A surface that sets exposed hydrocarbon among charged groups poses two problems at once: a binder has to cover the nonpolar side chains, and it has to compensate any polar group that it strips of water. The site considered here, on an endolysin, was of this kind, with valine and isoleucine projecting from loops beside helices bearing glutamate, arginine and leucine.

The target sequence was: MKLSNNGVAFIKREEGEKLTAYADSVGVLTIGVGHTGAVSGKPITRGMTITQNQSTALLLSDLAWVESSIGKSVKVPLTQNQYDALCSFVFNVGKSAFENSTLLKKLNACDYAGAADQFLQWKRAGNIPDLLLPRRKRERELFKT

The starting design, a 63-residue minibinder, was: QRALRAARERLRLLQRHFRKLKAQYEQAKREGMSDEQAFYFEREFQRILRRIRAVKAEIRRLQ

In silico complex, binder last:
């Protein structure tokens, strides 16, 4: 399966997108949807701009490990909306967290409703409780539709 | 080893920025946080934590 156009739009809303390069909190030049790598084979430079289509292509390239993790570890059929929601989730929480999650265990047991509810458990941001709960609710809603 | 020291320095800077952002977040909560502020903090915390996760993985590879 591949992330849909709706899935791309969903992740861009959750992560934020900038078409002009900016420096992050530690001075790393960033563009698109959190992209820090090369753009068309060249390092990011100050004032660099990209198009919407370039930003989408960079995001899809940066999501390759996400799609690989889902394809390897999910053993049950997924709808497109379920797949897109998982992509957003895995991109945010990371490969190791997803592959060891109760969410994945329930999903592979064909417990789609239980897997949907497991999104809500991933609500902490560092030592800040519940910060990510709104995002998890949006991901769960996509997963259920 | 120079790569490892550089990665550890980036981690320290990210952790300091996280603490600063958290102090700003807690102040905004006390003052009554708007929906716009809530979305701002949600996105900024996610960006910092993703960066921290990436740098921690880099450190593990270099050790």

All structures and binding outcomes were computed, and none was measured.

At the outset, the binder's first helix lay against two target loops, one carrying Ser25 and Val26, the other Asn127 and Ile128. Its second helix covered target Leu131 and Leu132 and formed salt bridges with target Glu15, Asp24 and Arg138. Each trial introduced mutations into the best binder so far, the incumbent.

The likely effect of the first mutation, tyrosine in place of Arg51, was that binding became neither stronger nor weaker. This second-helix arginine had paired with target Asp24 and rested on Val28. Tyrosine hydrogen-bonded to the same aspartate and extended the packing to target Val26, so added nonpolar contact may have offset the lost ion pair. The starting design remained the incumbent.

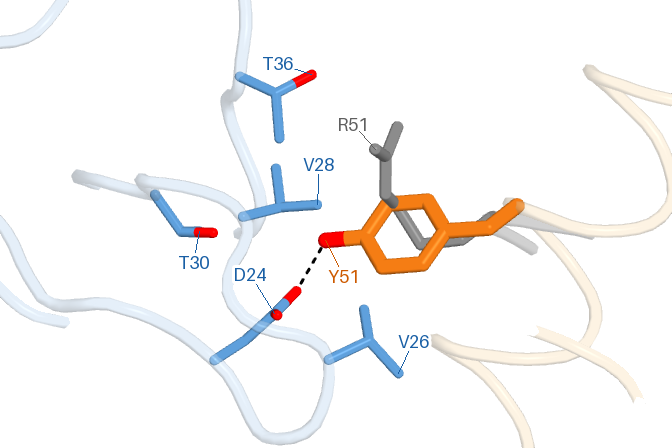
Tyrosine in place of Arg51, with the old side chain gray, the new one orange, and target residues including Asp24, Val26 and Val28 blue. Dashes in these pictures mark polar contacts in a single prediction; some don't hold up in repeat predictions, and the text doesn't count them.

For methionine in place of Phe39, the call was better predicted binding. The phenylalanine, on the second helix, had only grazed target Arg138, whereas methionine settled against target Glu14. A flexible chain plausibly fitted among these long, charged side chains more easily than a rigid ring. Binder Arg53 also gained a hydrogen bond to the backbone of target Val93. Met39 was carried forward.

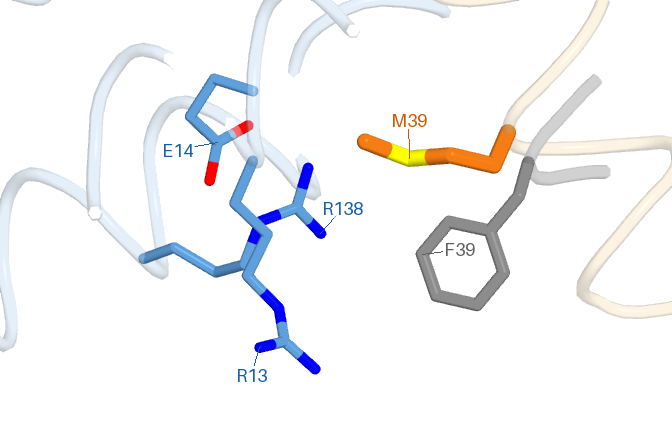
Methionine in place of Phe39, beside target Arg13, Glu14 and Arg138.

The next mutant had valine in place of Leu14, glutamate in place of Lys22 and asparagine in place of Glu42; its modelled binding was greatly diminished. The shorter valine scarcely reached target Val26. Glutamate still hydrogen-bonded to target Asn127, through that residue's backbone, while asparagine exchanged a salt bridge with target Arg138 for a hydrogen bond to the Leu131 backbone. Binder Phe18 and Met39 also lost their packing. No single mutation could be blamed, and all were discarded.

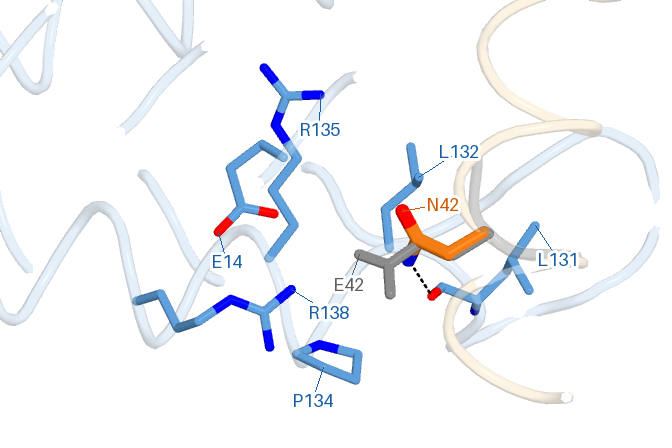
Asparagine in place of Glu42, with target Glu14, Leu131, Leu132 and Arg138.

Alanine in place of Lys22, tried alone, spared predicted affinity for the target. Truncating this first-helix lysine removed its hydrogen bond to target Asn127 and most of its contact with Ile128. Those interactions apparently contributed little, as often happens when water can substitute for a polar partner. The incumbent stood.

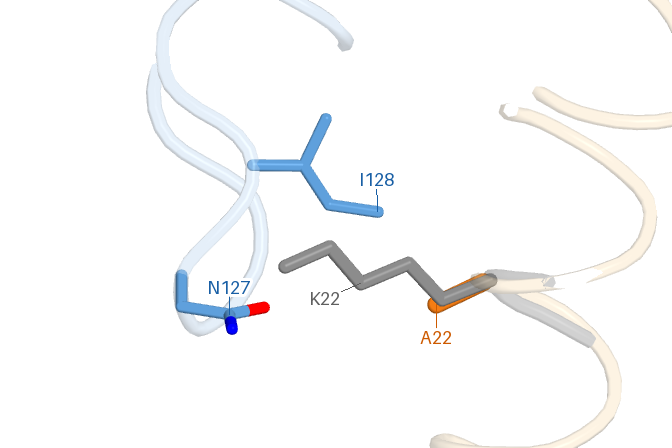
Alanine in place of Lys22, beside target Asn127 and Ile128.

Glutamate in place of Ala6, lysine in place of Arg10 and phenylalanine in place of Met39 together weakened computed binding. Binder positions 6 and 10 made no lasting contact before or after. The restored phenylalanine only brushed target Arg13, Glu14 and Arg138, giving up methionine's packing on Glu14. Since this reversed the earlier gain, it was the likeliest cause. The incumbent was retained.

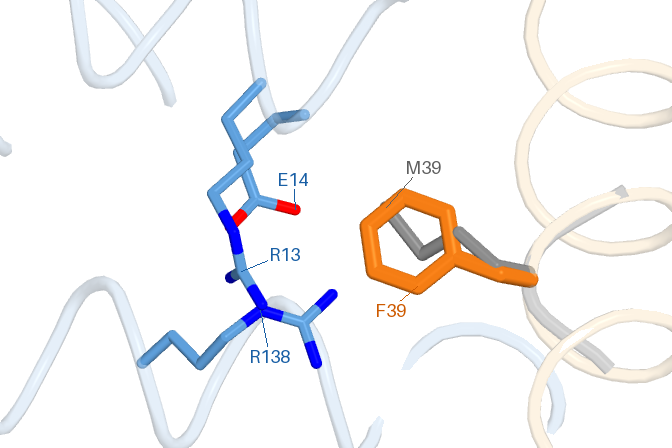
Phenylalanine in place of Met39, beside target Arg13, Glu14 and Arg138.

With tyrosine in place of Phe18 and lysine in place of Arg50, the expected effect was that binding grew neither stronger nor weaker. On the first helix, the ring traded packing on target Ile128 for hydrogen bonding and packing with Asn127. On the second, lysine kept neither the arginine's salt bridge to target Glu15 nor its contact with Phe91. Gain and loss may have cancelled, or both may have been small. Neither mutation was kept.

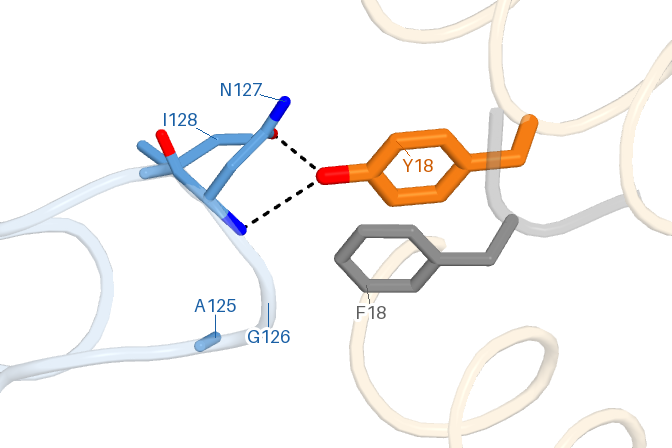
Tyrosine in place of Phe18, with target Ala125, Gly126, Asn127 and Ile128.

Tryptophan in place of Arg10, with tyrosine in place of Leu13, drew a prediction of better binding. In the incumbent, neither first-helix position had held a steady contact. Both rings now lay on target Val26, and the tryptophan also reached Val28. Broad aromatic faces probably shielded these valines from water, although the credit could not be divided between them. Both entered the incumbent.

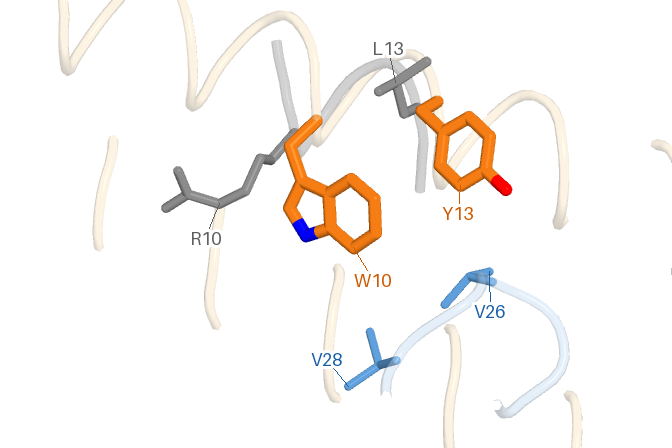
Tryptophan in place of Arg10 and tyrosine in place of Leu13, with target Val26 and Val28.

In the mutant with serine in place of His17 and phenylalanine in place of Arg51, predicted binding was preserved. Serine lost the histidine's hydrogen bond to the backbone of target Ser25 and most of its packing on that loop. Phenylalanine gave up the salt bridge to target Asp24 but covered Val26, Val28 and Thr36, and binder Tyr13 gained a hydrogen bond to the target's Val26 backbone. The exchanges seemed to balance, and the incumbent stayed.

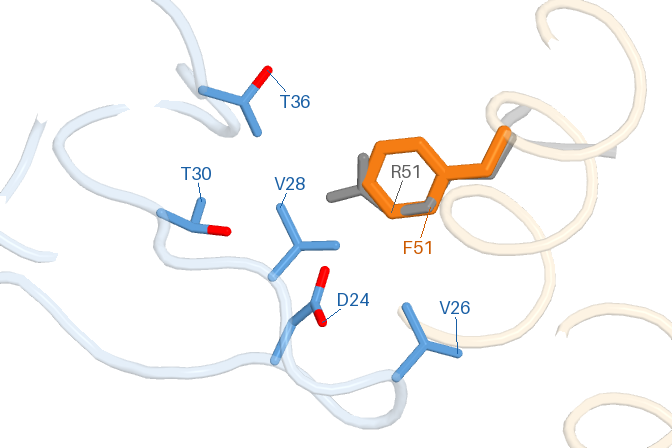
Phenylalanine in place of Arg51, with target Asp24, Val26, Val28 and Thr36.

The mutation to glutamate in place of Ala6 spared computed affinity. Neither side chain engaged the target from this first-helix position, which suggested that the same mutation had been a bystander in the fifth trial. It was not adopted.

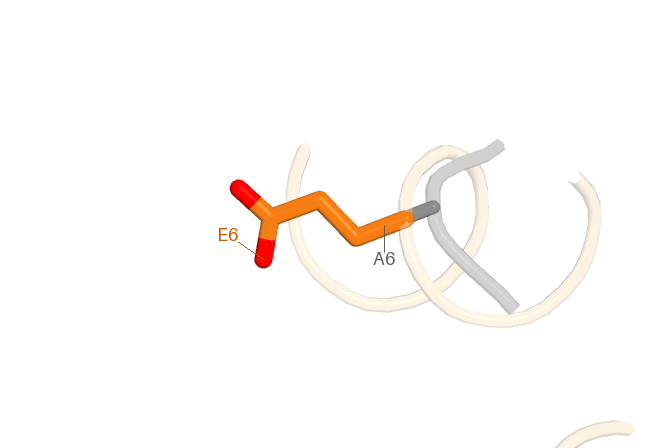
Glutamate in place of Ala6, with no target residue near enough to be drawn.

Histidine in place of Leu14, alanine in place of Arg43 and aspartate in place of Arg47 severely weakened predicted binding. Binder Leu14 had rested on target Val26. Binder Arg43 had hydrogen-bonded to the backbone of target Arg13 and lain against Glu15 and Gly16, while binder Arg47 had skimmed target Glu15 and Tyr22. The mutant could not be placed reliably on the target, so its contacts were unknown. Lost packing and a new negative charge near target carboxylates were plausible causes only. The mutations were dropped.

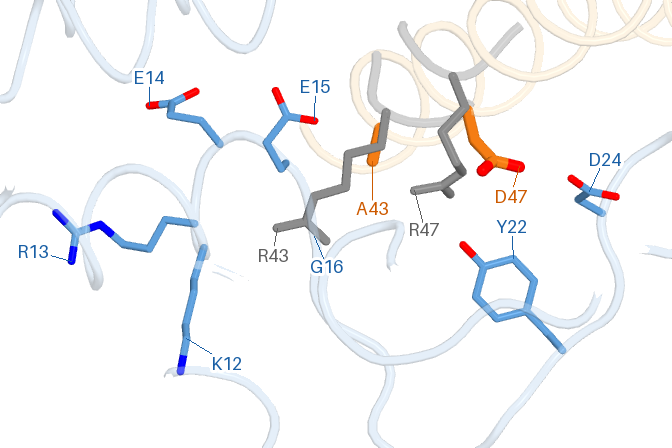
Alanine in place of Arg43 and aspartate in place of Arg47, with target Arg13, Glu15, Gly16, Tyr22 and Asp24.

The likely result of methionine in place of Phe18, asparagine in place of Lys22 and alanine in place of Glu42 was binding of about the same strength. Both first-helix positions largely withdrew from the target loop bearing Ile128. Alanine touched target Leu131 and shed both the attraction to Arg138 and the repulsion from Glu14, which may have offset each other. Losing that salt bridge thus seemed insufficient to explain the third trial. The incumbent was unchanged.

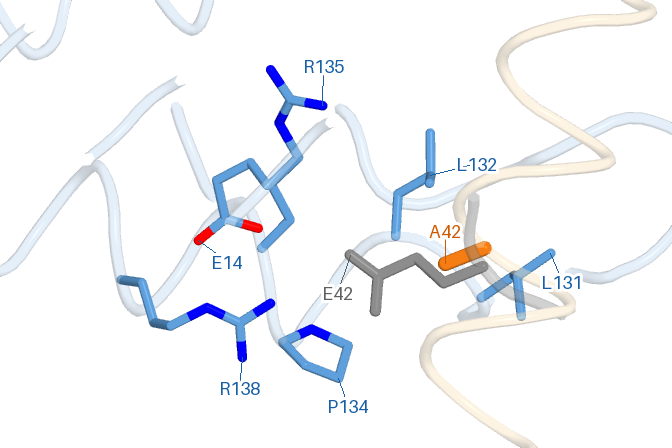
Alanine in place of Glu42, with target Glu14, Leu131, Leu132 and Arg138.

For glutamine in place of Met39, lysine in place of Gln46 and histidine in place of Arg50, the computed call was far worse. Binder Gln46 had hydrogen-bonded to target Asn92 and Arg135 while lying on Leu132. Lysine instead paired with target Glu15 and leaned on Asn92. Histidine lost the arginine's bridge to that glutamate, and binder position 39 made only glancing contact before and after. A cation may have been ill suited to the amide's place near target Arg135, but that mutation was not isolated. None was kept.

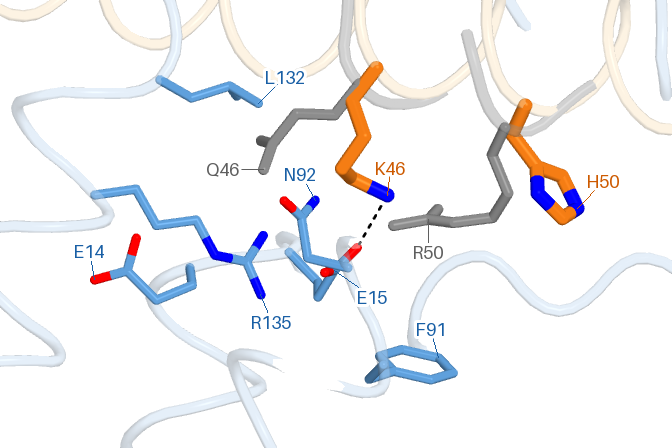
Lysine in place of Gln46 and histidine in place of Arg50, with target Glu15, Asn92, Leu132 and Arg135.

Another mutant carried methionine in place of Gln46, lysine in place of Arg51 and glutamine in place of Arg53; modelled binding was preserved. Methionine lost the amide's hydrogen bonds but stayed on target Leu132, lysine maintained the bridge to target Asp24, and glutamine let go of the target's Asn92 backbone. Neutral packing at binder position 46 therefore appeared more important than hydrogen bonding. The incumbent held.

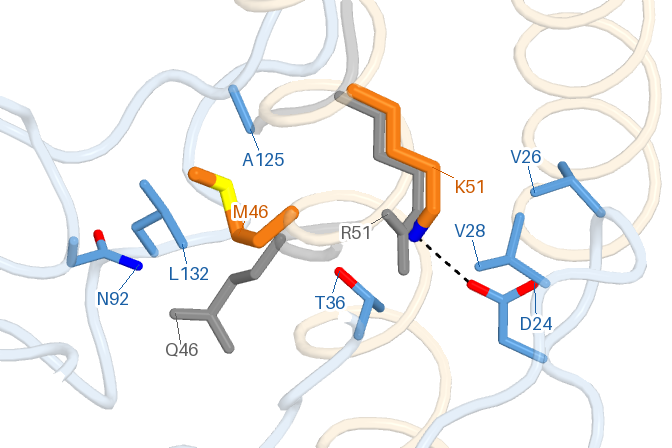
Lysine in place of Arg51 and methionine in place of Gln46, with target Asp24, Val26, Val28, Asn92 and Leu132.

The mutations to leucine in place of Phe45, lysine in place of Arg50 and tyrosine in place of Arg51 boosted predicted affinity. Leucine covered target Ile128 and Leu131, as phenylalanine had, and lysine released target Glu15. Tyrosine hydrogen-bonded to target Asp24 and spread over Val26 and Val28, while binder Arg47 took over the salt bridge to that aspartate. Tyr51 alone had made no difference earlier, nor had Lys50 with another partner, so the gain may have come from leucine's fit or from the combination in this newer background. All three were carried forward.

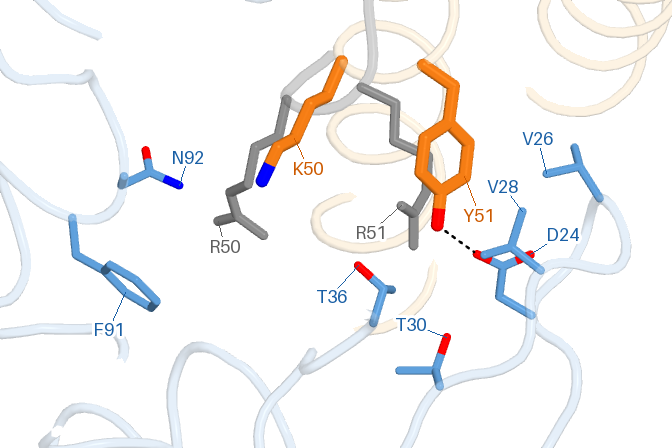
Tyrosine in place of Arg51 and lysine in place of Arg50, with target Asp24, Val26, Val28, Phe91 and Asn92.

Tryptophan in place of Leu45 sharply weakened computed binding. The indole kept contact with target Ile128 and Leu131 and added packing and a backbone hydrogen bond at Ala125. However, binder Phe18 came away from target Ile128, and binder Lys22 lost its hydrogen bond to target Asn127. As those contacts had been dispensable before, their loss probably signalled wider crowding by the large ring. Leu45 was retained.

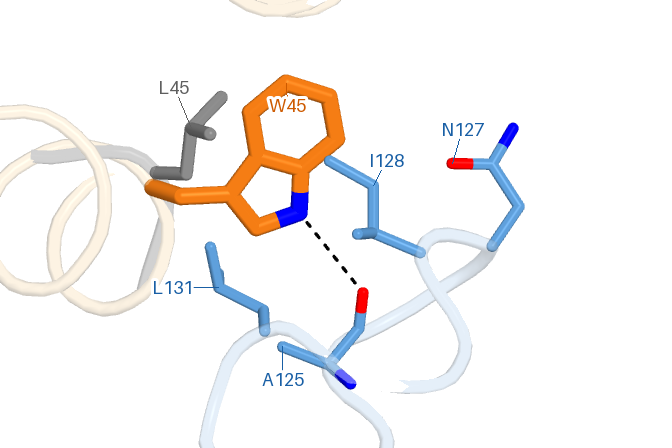
Tryptophan in place of Leu45, with target Ala125, Asn127, Ile128 and Leu131.

The expected effect of leucine in place of Tyr13, arginine in place of Leu14 and alanine in place of Leu45 was that binding became much weaker. Leucine lost the tyrosine's contact with target Val26, and alanine reached target Leu131 but no longer Ile128. Arginine stayed on target Val26 and gained a salt bridge to Asp24, which apparently could not repay the lost nonpolar cover, although the individual effects were unresolved. The incumbent stood.

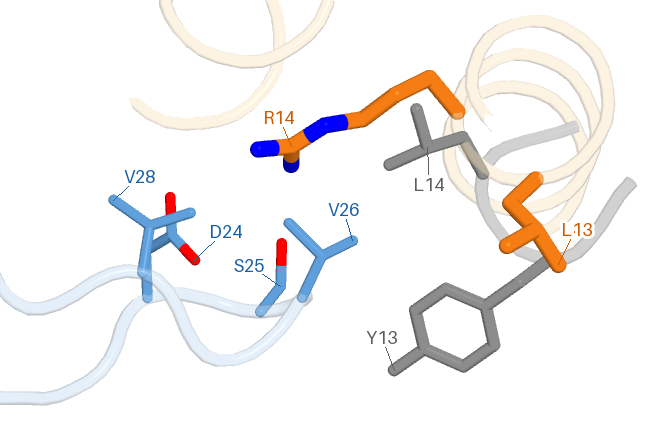
Arginine in place of Leu14 and leucine in place of Tyr13, with target Asp24, Ser25, Val26 and Val28.

The best design overall came from the fourteenth trial and was predicted to bind far better than the starting design. It carried Trp10, Tyr13, Met39, Leu45, Lys50 and Tyr51, and its interface was modelled with confidence.

Its sequence was: QRALRAAREWLRYLQRHFRKLKAQYEQAKREGMSDEQAMYFERELQRILKYIRAVKAEIRRLQ

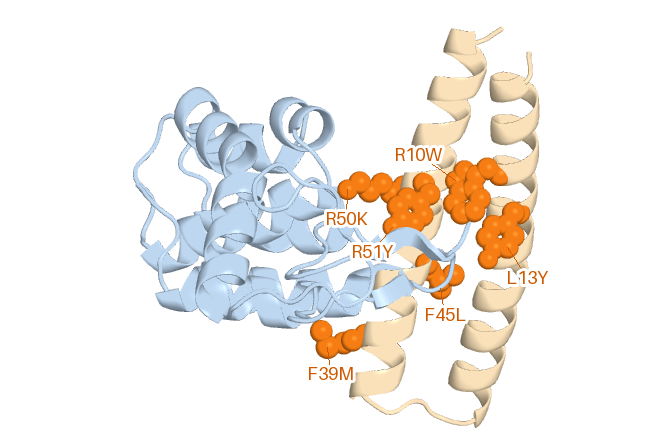
The whole final complex, with the target pale blue, the binder pale orange, and side chains that differ from the start as orange spheres.

The predictions favored generous nonpolar cover for target Val26 and Val28, supplied by aromatic rings at binder positions 10, 13 and 51 alongside Leu14, though position 51 accepted several side chains. Against target Ile128 and Leu131, they favored a moderately sized hydrophobic residue at binder position 45: leucine served in the best design and phenylalanine was accommodated. Methionine was preferred to phenylalanine at binder position 39, and a neutral side chain reaching target Leu132 suited position 46. The favored design also kept binder Arg43 against the target backbone from Arg13 to Glu15, and binder Arg47 paired with target Asp24. Binder positions 6 and 22 tolerated the single mutations tried, and the salt bridges from positions 42 and 50 could be lost in some combinations.

The clearest thing to avoid, by these predictions, was the bulk of tryptophan at binder position 45. Alanine there, replacement of Leu14, lysine at position 46, and removal of the arginines at 43 and 47 were also suspect, though each was tried only alongside other mutations. An added hydrogen bond or salt bridge did not ensure better predicted binding when the surrounding packing suffered.